User: How does this starting nanobody sit on its target, the alpha subunit of translation initiation factor eIF2B from Caenorhabditis elegans?

Target: MVQESIISSFRGKLENDPSKSTSLATVETLLEVLDRSRATTVAEFQNELNQVVAALEKTDYSSTSIRSAADLFTRFTSLAPAALLDQEDFSQVLDLYRQRARSFIKNVRGSRAKISKCARLFFTHHMNILTHSYSKVVLETILDAHKSGYHLHVWVTESQPDASGKLVFEELKKNGVPTTLVLDSCVGYVMERIQAVLVGAEGVMETGGIINKIGTVNVCIIAKSRHVPVYVCAETIKFVREFPLNQADIPQEFKYRTSVIERNNLELEHPDVDYTAPEFLTLIITDVGAMKPEAVGEELIKMYI

Starting nanobody: QVQLQESGGGLVQAGGSLRLSCTTSGFTFSDYAFSWFRQAPGEEREFVGAISWSGDSTDYADSVKGRFTISRDNAKNTFYLQMNSLKTEDTAVYYCAADTRFYLGEFLDSTEYDYWGQGTQVTVSS

This is the structural model for those sequences.
């Protein structure tokens, strides 16, 4: 009953606002749990959160995004001076957690605007940009630059098999952005015209590599070979403490969502995502600044300390 | 250890110009983005401007845009702040800072920079 109410609230956040990330919906849902909590100890509260997170992970939404967001929420909100915890009524500790959680969520909500503004510093007028897949933050970044007077031409891959690039193409065209839709196999064909690649990420790994829509590693390898910079737009809530070494190391929840549902097709390699190593990336453009991929590990340490 | 040292501060009349330098040692200069901050008496440090690792990208606070220019000389491990059309409001201690991140200063907490210089006083008289 209570868990069903929380799951329904979570789904509602995502269904009522198409621009809202799974990560943001997760932390907003955990704030509701925190607001309603009557826990009397840290351990009791942590158990409440863990049960809700486990329930959210059973939904059809990305369990890696949910867990990463929940881990950040917990560390940012529950990190309090030990001396204060020893001396205070626990209801006052919960009120401190609530205050910190609201501040955290306010920062997360503003992340896309910060990324868009930071990314403008790397654009030039009359720039040809290649993008792959649908990323809400990349789309917002491109539209922000267009509204700010940059004369961009955006090359959008179809992003098969889900064809999400067609959605990006239509939205850019609707907003008057000069746009060309290309086959995924045409990346090498067009790269000589491209001044920068701009992609999102489903996750940013501790080593500075990314997990993103299948085809991203191909785009980035080709861009590297042509000395075209690759900019990744990612909110810091997408940072995860994972160390994939190769494509096999990608968490299964990312790779085979459709194949997991259709078990008889697991031998047909149709992954939804791939891994791009940090050597193929130029910069990660985030809500806390642009950074080289090798700086992500240090930023993760700051976030969890 | 990384060292940053500002120089070039002093007294200048309003409308004048001044050039600050920040000399660095103890690290690979090209691995860092650099920023200038300033702090007036009784106020918090405020962002002035930043320059990316290669020098290809810069950002400036609105209050100095068009008057101040940041540049870097990788051969000398030095970056500069050229201040033109100075106003009395520009009076402050100016700090150089280094970080592996290229900050948008209006969104970033200055306390998160890795390395700081000791500061140099700029005084603009009317």
């Amino acid at each position: 009953m209570v868990q069903e109410s929380i799951i329904s609230s979570f789904r509602g956040k995502l269904e009522n606002d198409p621009s809202k990330s799974t990560s943001l919906a997760t932390v907003e849902t955990l704030l509701e749990v925190l607001d309603r909590s009557r826990a009397t100890t840290v351990a009791e509260f942590q158990n409440e959160l863990n049960q809700v997170v486990a329930a959210l992970e059973k939904t059809d939404y990305s369990s890696t995004s949910i867990r990463s967001a929940a881990d950040l929420f917990t560390r940012f909100t529950s990190l309090a001076p030990a001396a204060l915890l020893d001396q205070e009524d626990f209801s006052q500790v919960l009120d401190l957690y609530r205050q910190r959680a609201r501040s955290f969520i306010k920062n997360v909500r503003g992340s896309r605007a910060k990324i868009s503004k930071c990314a403008r510093l790397f654009f030039t007028h009359h720039m040809n940009i290649l993008t792959h897949s649908y990323s809400k933050v990349v789309l917002e970044t491109i539209l922000d630059a267009h509204k700010s007077g940059y004369h961009l031409h955006v090359w959008v891959t179809e992003s098969q098999p889900d064809a999400s690039g067609k959605l990006v193409f239509e939205e850019l065209k609707k907003n008057g952005v000069p746009t060309t839709l290309v086959l995924d196999s045409c990346v090498g064909y067009v790269m000589e015209r491209i001044q920068a690649v701009l992609v999102g990420a489903e996750g940013v790994m501790e080593t500075g590599g990314i997990i993103n829509k299948i085809g991203t590693v191909n785009v980035c390898i080709i861009a590297k070979s042509r000395h075209v910079p690759v900019y990744v737009c990612a909110e810091t809530i997408k940072f995860v403490r994972e160390f994939p070494l190769n494509q096999a190391d990608i968490p299964q929840e990312f790779k085979y969502r459709t194949s997991v549902i259709e078990r008889n097709n697991l031998e047909l390699e149709h992954p939804d995502v791939d891994y791009t190593a940090p050597e193929f990336l130029t910069l990660i453009i985030t809500d806390v600044g642009a950074m080289k991929p090798e700086a992500v590990g240090e930023e993760l340490i700051k976030m969890y300390i | 250890q990384v060292q940053l040292q500002e120089s070039g501060g002093g007294l200048v009349q309003a409308g004048g110009s001044l050039r600050l330098s920040c000399t660095t040692s103890g690290f690979t200069f090209s691995d860092y983005a650099f920023s200038w901050f300033r702090q007036a008496p009784g106020e918090e440090r405020e962002f002035v401007g930043a320059i990316s690792w290669s020098g290809d990208s810069t950002d400036y606070a609105d209050s100095v845009k068009g008057r101040f220019t940041i540049s870097r000389d990788n051969a000398k491990n030095t970056f500069y702040l050229q201040m033109n059309s100075l106003k009395t409001e520009d009076t402050a201690v100016y700090y150089c800072a280094a970080d592996t991140r290229f900050y948008l200063g209006e969104f970033l907490d200055s306390t998160e920079y890795d390395y700081w210089g000791q500061g140099t006083q700029v005084t603009v008289s009317s």

Advisor: The structures are computed rather than measured, so every effect on binding is a prediction too. Numbering runs sequentially along each chain, not by an antibody scheme.

In the binder's CDR2, W53 rests against target L283, A290, M291 and K292, while S57 hydrogen-bonds to the backbone of target L121. In CDR3, F102 covers target L121 and F122 and makes a backbone hydrogen bond with target A290. Binder L104 and F107 lie along the helix carrying target K117. Binder R101, E106 and D114 form salt bridges with target E299, K117 and K302, respectively.

User: Does L104->P/G105->A hurt the nanobody's binding?

Advisor: No, it is predicted to help, and this variant becomes the current lead. Binder L104 touches target K117, C118 and L121; proline keeps the latter two. Position 105 has no stable contact either way. Binder E106 and F107 also lose hold of target K117, so the contacts don't explain the gain. Proline may stiffen CDR3 usefully, but neither swap can be credited alone.

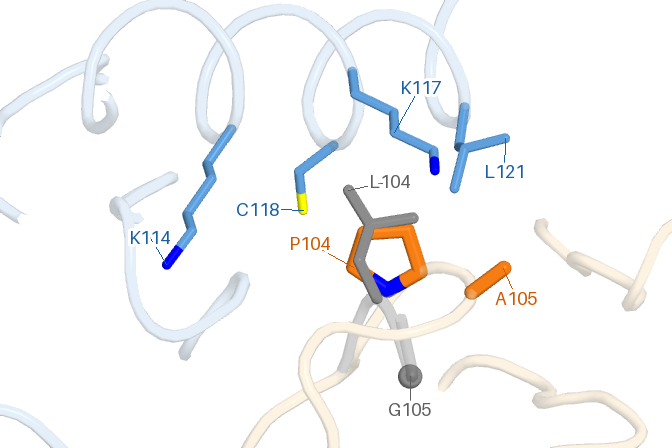
L104->P/G105->A near target K114, K117, C118 and L121, with old side chains gray, new ones orange and target residues blue. In every panel, a dashed line is a polar contact in that particular model; the discussion ignores those that don't recur across predictions.

User: Would R101->Q/P104->M bind any differently from the current lead?

Advisor: Yes, far more weakly in the prediction, so the lead stands. Binder R101 lies against target V288 and M291 and pairs with E299, while binder P104 meets target C118 and L121. The variant cannot be placed reliably on the target. Glutamine removes a positive charge and methionine frees the backbone, and either could be responsible.

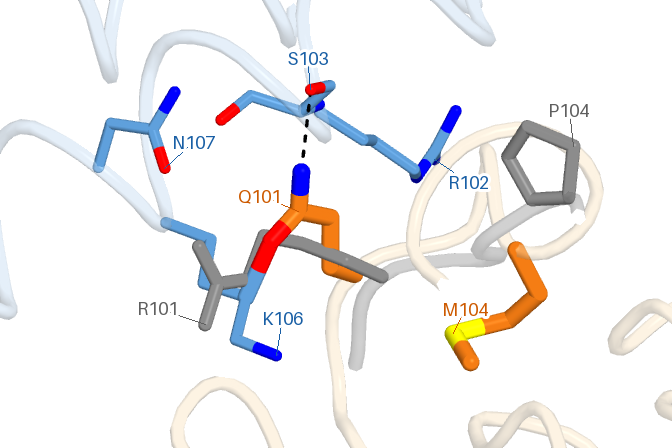
R101->Q/P104->M, with the old binder laid onto the new pose, near target R102, S103, K106 and N107.

User: Comment on whether S35->T/A105->G favours or disfavours binding.

Advisor: It favours predicted binding and becomes the current lead, keeping P104 and restoring G105. Neither swapped position holds a target contact before or after, so any effect is probably indirect. Threonine's extra methyl might support the loops from the end of CDR1, or glycine might ease a turn in CDR3.

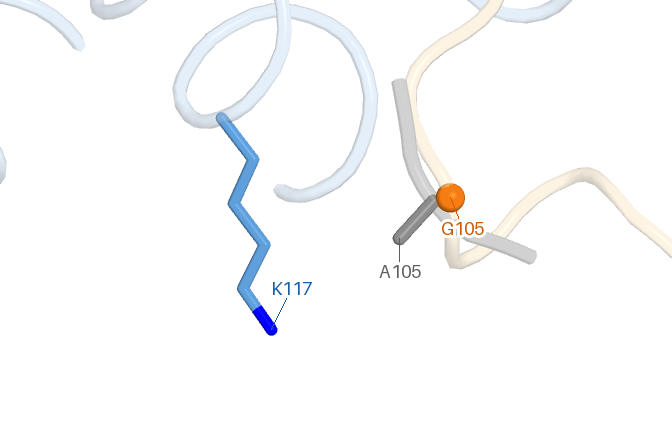
A105->G near target K117.

User: Does T35->S/G105->E hurt binding?

Advisor: Yes, it is predicted to hurt, and neither swap is kept. These positions make no lasting contact with the target in either design, so contacts offer no explanation. Glutamate adds charge and restricts a backbone that glycine leaves flexible, but its effect is entangled with the return to serine.

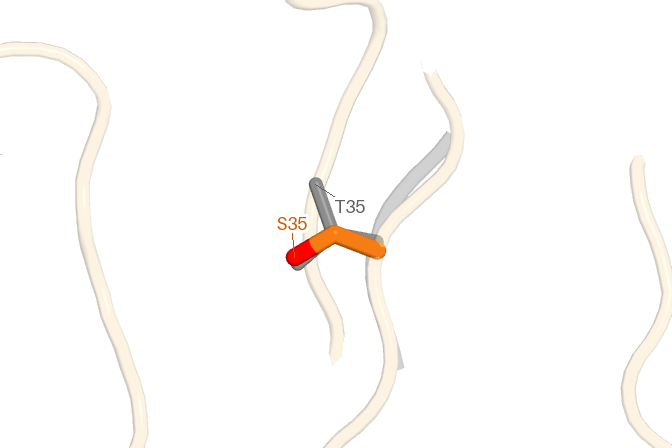
T35->S, with no target residue close enough to draw.

User: Would T35->S/D56->Y change how the nanobody binds?

Advisor: Yes, it is expected to bind more weakly, so the lead is unchanged. In CDR2, D56 has no steady partner, whereas tyrosine leans on target F122. Binder Y103 gains a hydrogen bond to the backbone of target V288, and binder E106 a salt bridge with target K117. Position 35 stays out of contact. The added interactions don't account for the decline: a busier interface need not be a better one.

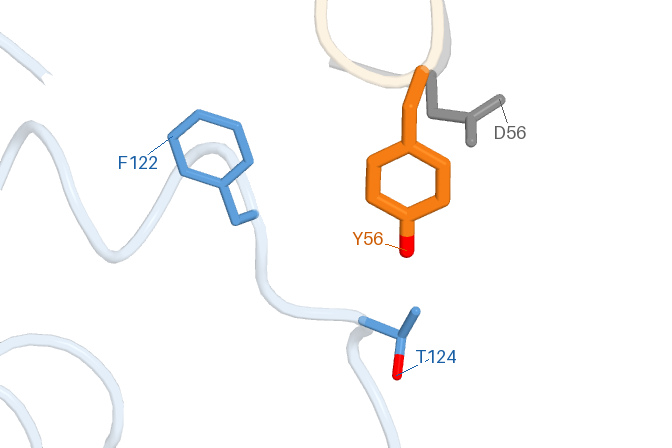
D56->Y near target F122 and T124.

User: Is A33->V/F34->M favourable or unfavourable for binding?

Advisor: Neither, by prediction, and the lead stays. Both CDR1 positions remain hydrophobic and without a regular target partner. Elsewhere, binder E106 gains a salt bridge with target K117 while binder D114 loses one with target K302, changes that may offset each other.

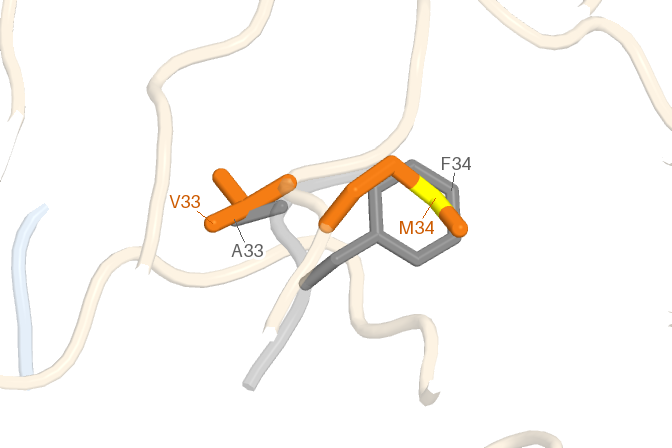
A33->V/F34->M, with no target residue near enough to show.

User: Does F34->M/F107->W weaken binding?

Advisor: No, modelled binding improves, making this the current lead. Binder F107 by now sits against target K114 and the loop residues D287, V288 and G289. Tryptophan keeps all of these and also reaches target C118, so its larger ring plausibly fills the space between helix and loop better. M34 has no steady contact and brings no predicted gain alongside V33, which points toward W107 without isolating it.

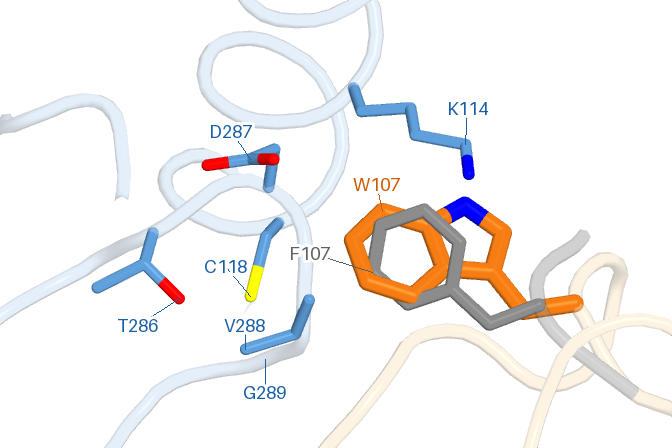
F107->W among target K114, C118, T286, D287, V288 and G289.

User: Would S54->Y/T100->R bind differently from this lead?

Advisor: No, essentially no differently in the prediction, so it is set aside. Unlike serine, binder Y54 lies against target K292 and hydrogen-bonds to it. Binder T100 only grazes target A290, M291 and E298, whereas arginine forms a salt bridge with E298. Binder R101 is no longer near the like charge of target K302, but binder W107 loses target C118. Gains and losses may cancel.

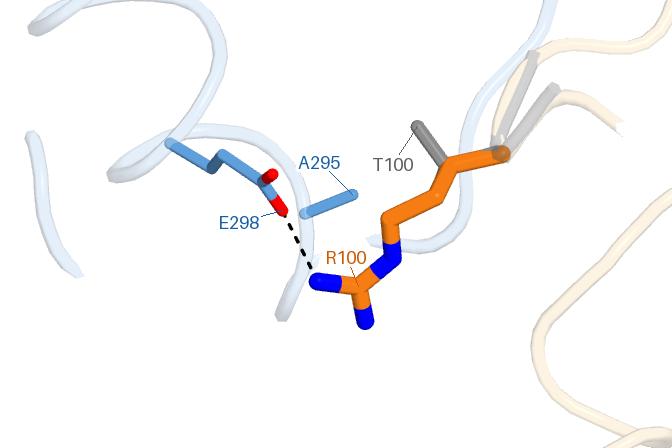
T100->R near target A295 and E298.

User: Comment on whether T35->S/D56->Y/T100->R favours or disfavours binding.

Advisor: It is predicted to do neither, and the lead holds. Binder Y56 again meets target F122, binder R100 pairs with target E298, and position 35 has no partner. Binder R101 also ends up clear of target K302. These changes look helpful, but T35->S/D56->Y without arginine lowers predicted binding, so that pair may be masking a benefit.

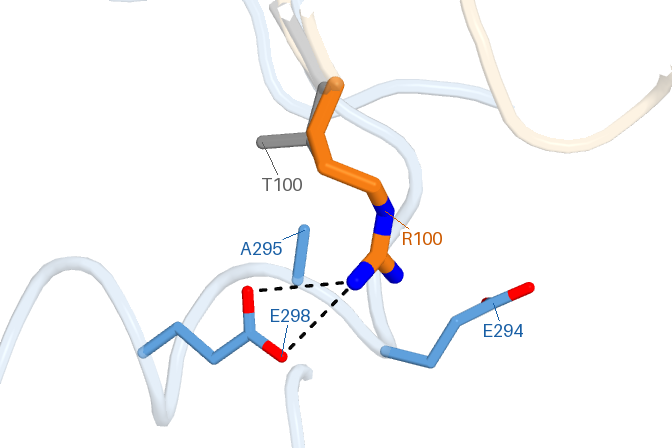
T100->R beside target E294, A295 and E298.

User: Does T35->H/T100->R hurt binding?

Advisor: Yes, computed binding weakens, and the variant is dropped. Binder R100 bridges to target E298 and touches A295. However, binder S30 and D31 lose their hydrogen bond and salt bridge to target K292, and binder R101 loses its hydrogen bond to the backbone of target V288. H35 has no stable target contact, so its bulky, polar ring may disturb the loops from within.

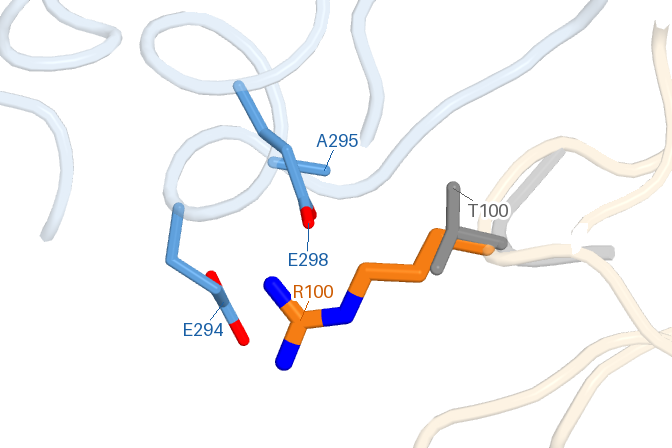
T100->R with target E294, A295 and E298.

User: Would T35->L/T100->R make any difference to binding?

Advisor: No, essentially none is predicted, so the lead remains. Binder R100 again pairs with target E298, and binder R101 avoids target K302, but binder D31 loses its salt bridge to target K292. Leucine doesn't engage the target either, yet the hydrogen bonds lost with histidine survive, suggesting that position 35 accommodates it more easily.

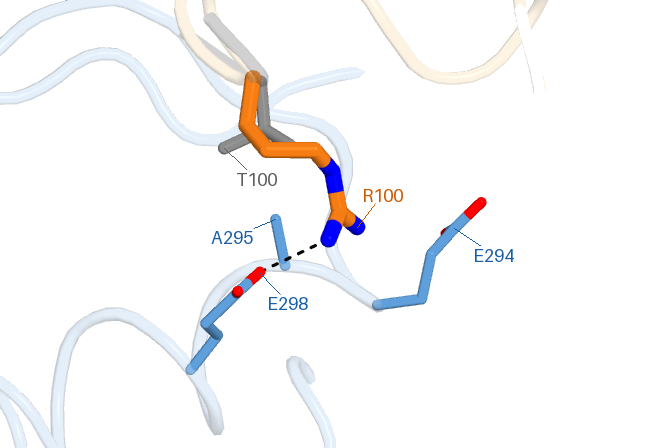
T100->R alongside target E294, A295 and E298.

User: Does T100->R alone favour or disfavour binding?

Advisor: It slightly favours predicted binding and joins the current lead. In place of threonine's glancing contacts, arginine lies along target E298 and forms a salt bridge with it, while binder R101 is no longer close to target K302. A long, positive side chain seems to suit this acidic stretch of helix, though accompanying swaps could easily hide so small a gain.

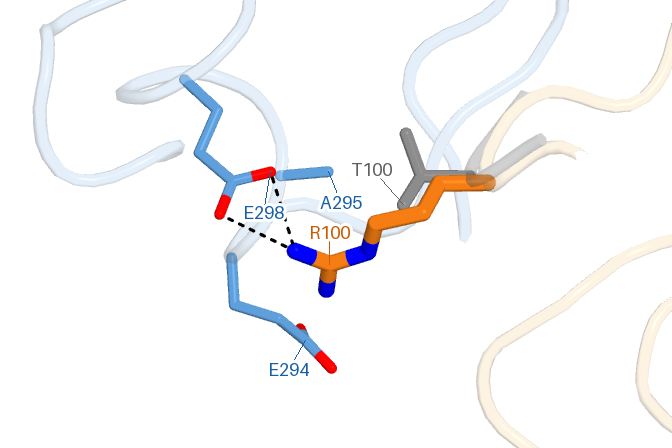
T100->R next to target E294, A295 and E298.

User: Does T35->S/W107->F/T111->Y hurt binding?

Advisor: Yes, it is expected to, and the lead is retained. Binder W107 spans target K114, C118 and D287 through G289; phenylalanine here touches only target K114 and K117, letting go of the loop. Binder R101 is also back near target K302. Positions 35 and 111 lack steady contacts before and after. The smaller ring is a likely cause, though the swaps aren't separated.

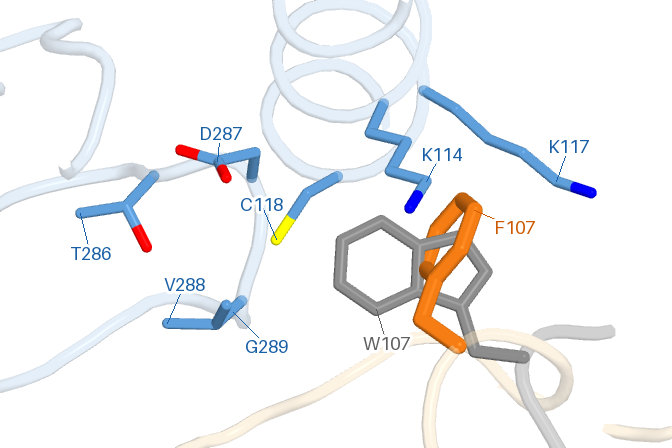
W107->F among target K114, K117, C118 and T286 through G289.

User: Would T35->S alone bind any differently from the current lead?

Advisor: No, predicted binding is essentially the same, and T35 stays. Neither side chain holds a target contact. The methyl therefore seems to matter little in this background, which hints that the earlier declines involving S35 owe more to the accompanying swaps.

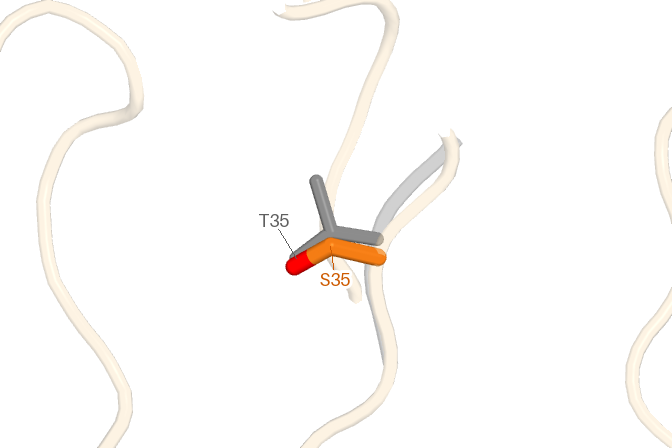
T35->S, with no target residue within drawing range.

User: Which design comes out best overall?

Advisor: The current lead, carrying F34->M/S35->T/T100->R/L104->P/F107->W. It is predicted to bind far better than the start, with a confidently modelled interface.

Final nanobody: QVQLQESGGGLVQAGGSLRLSCTTSGFTFSDYAMTWFRQAPGEEREFVGAISWSGDSTDYADSVKGRFTISRDNAKNTFYLQMNSLKTEDTAVYYCAADRRFYPGEWLDSTEYDYWGQGTQVTVSS

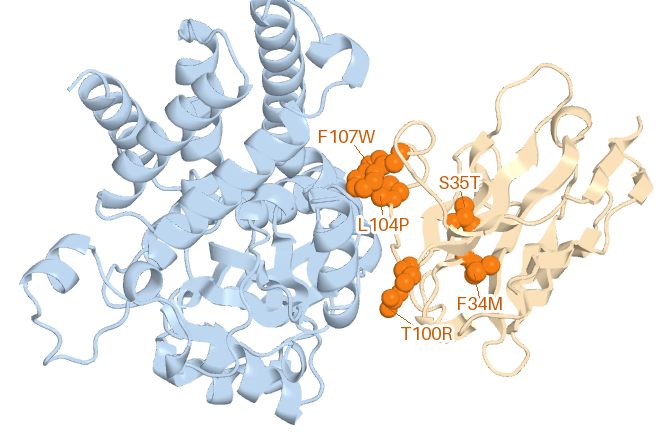
The whole final complex, with the target pale blue, the binder pale orange and side chains that differ from the start as orange spheres.

User: What does this target want from a binder?

Advisor: The predictions favour a hydrophobic centre. Aromatic binder W53 and F102 cover the patch around target F122 and A290, though neither is varied. Compact P104 sits against the target helix at C118 and L121, and the large ring of W107 links that helix to the target's D287 to G289 loop.

Around this, they favour complementary charges: binder R100 and R101 against target E298 and E299, and binder D31 and E106 against target K292 and K117.

They argue against replacing binder R101 and P104 together, and against histidine at 35. Shrinking W107, glutamate at 105 and tyrosine at 56 also look unhelpful, although each is seen only in combination with other swaps.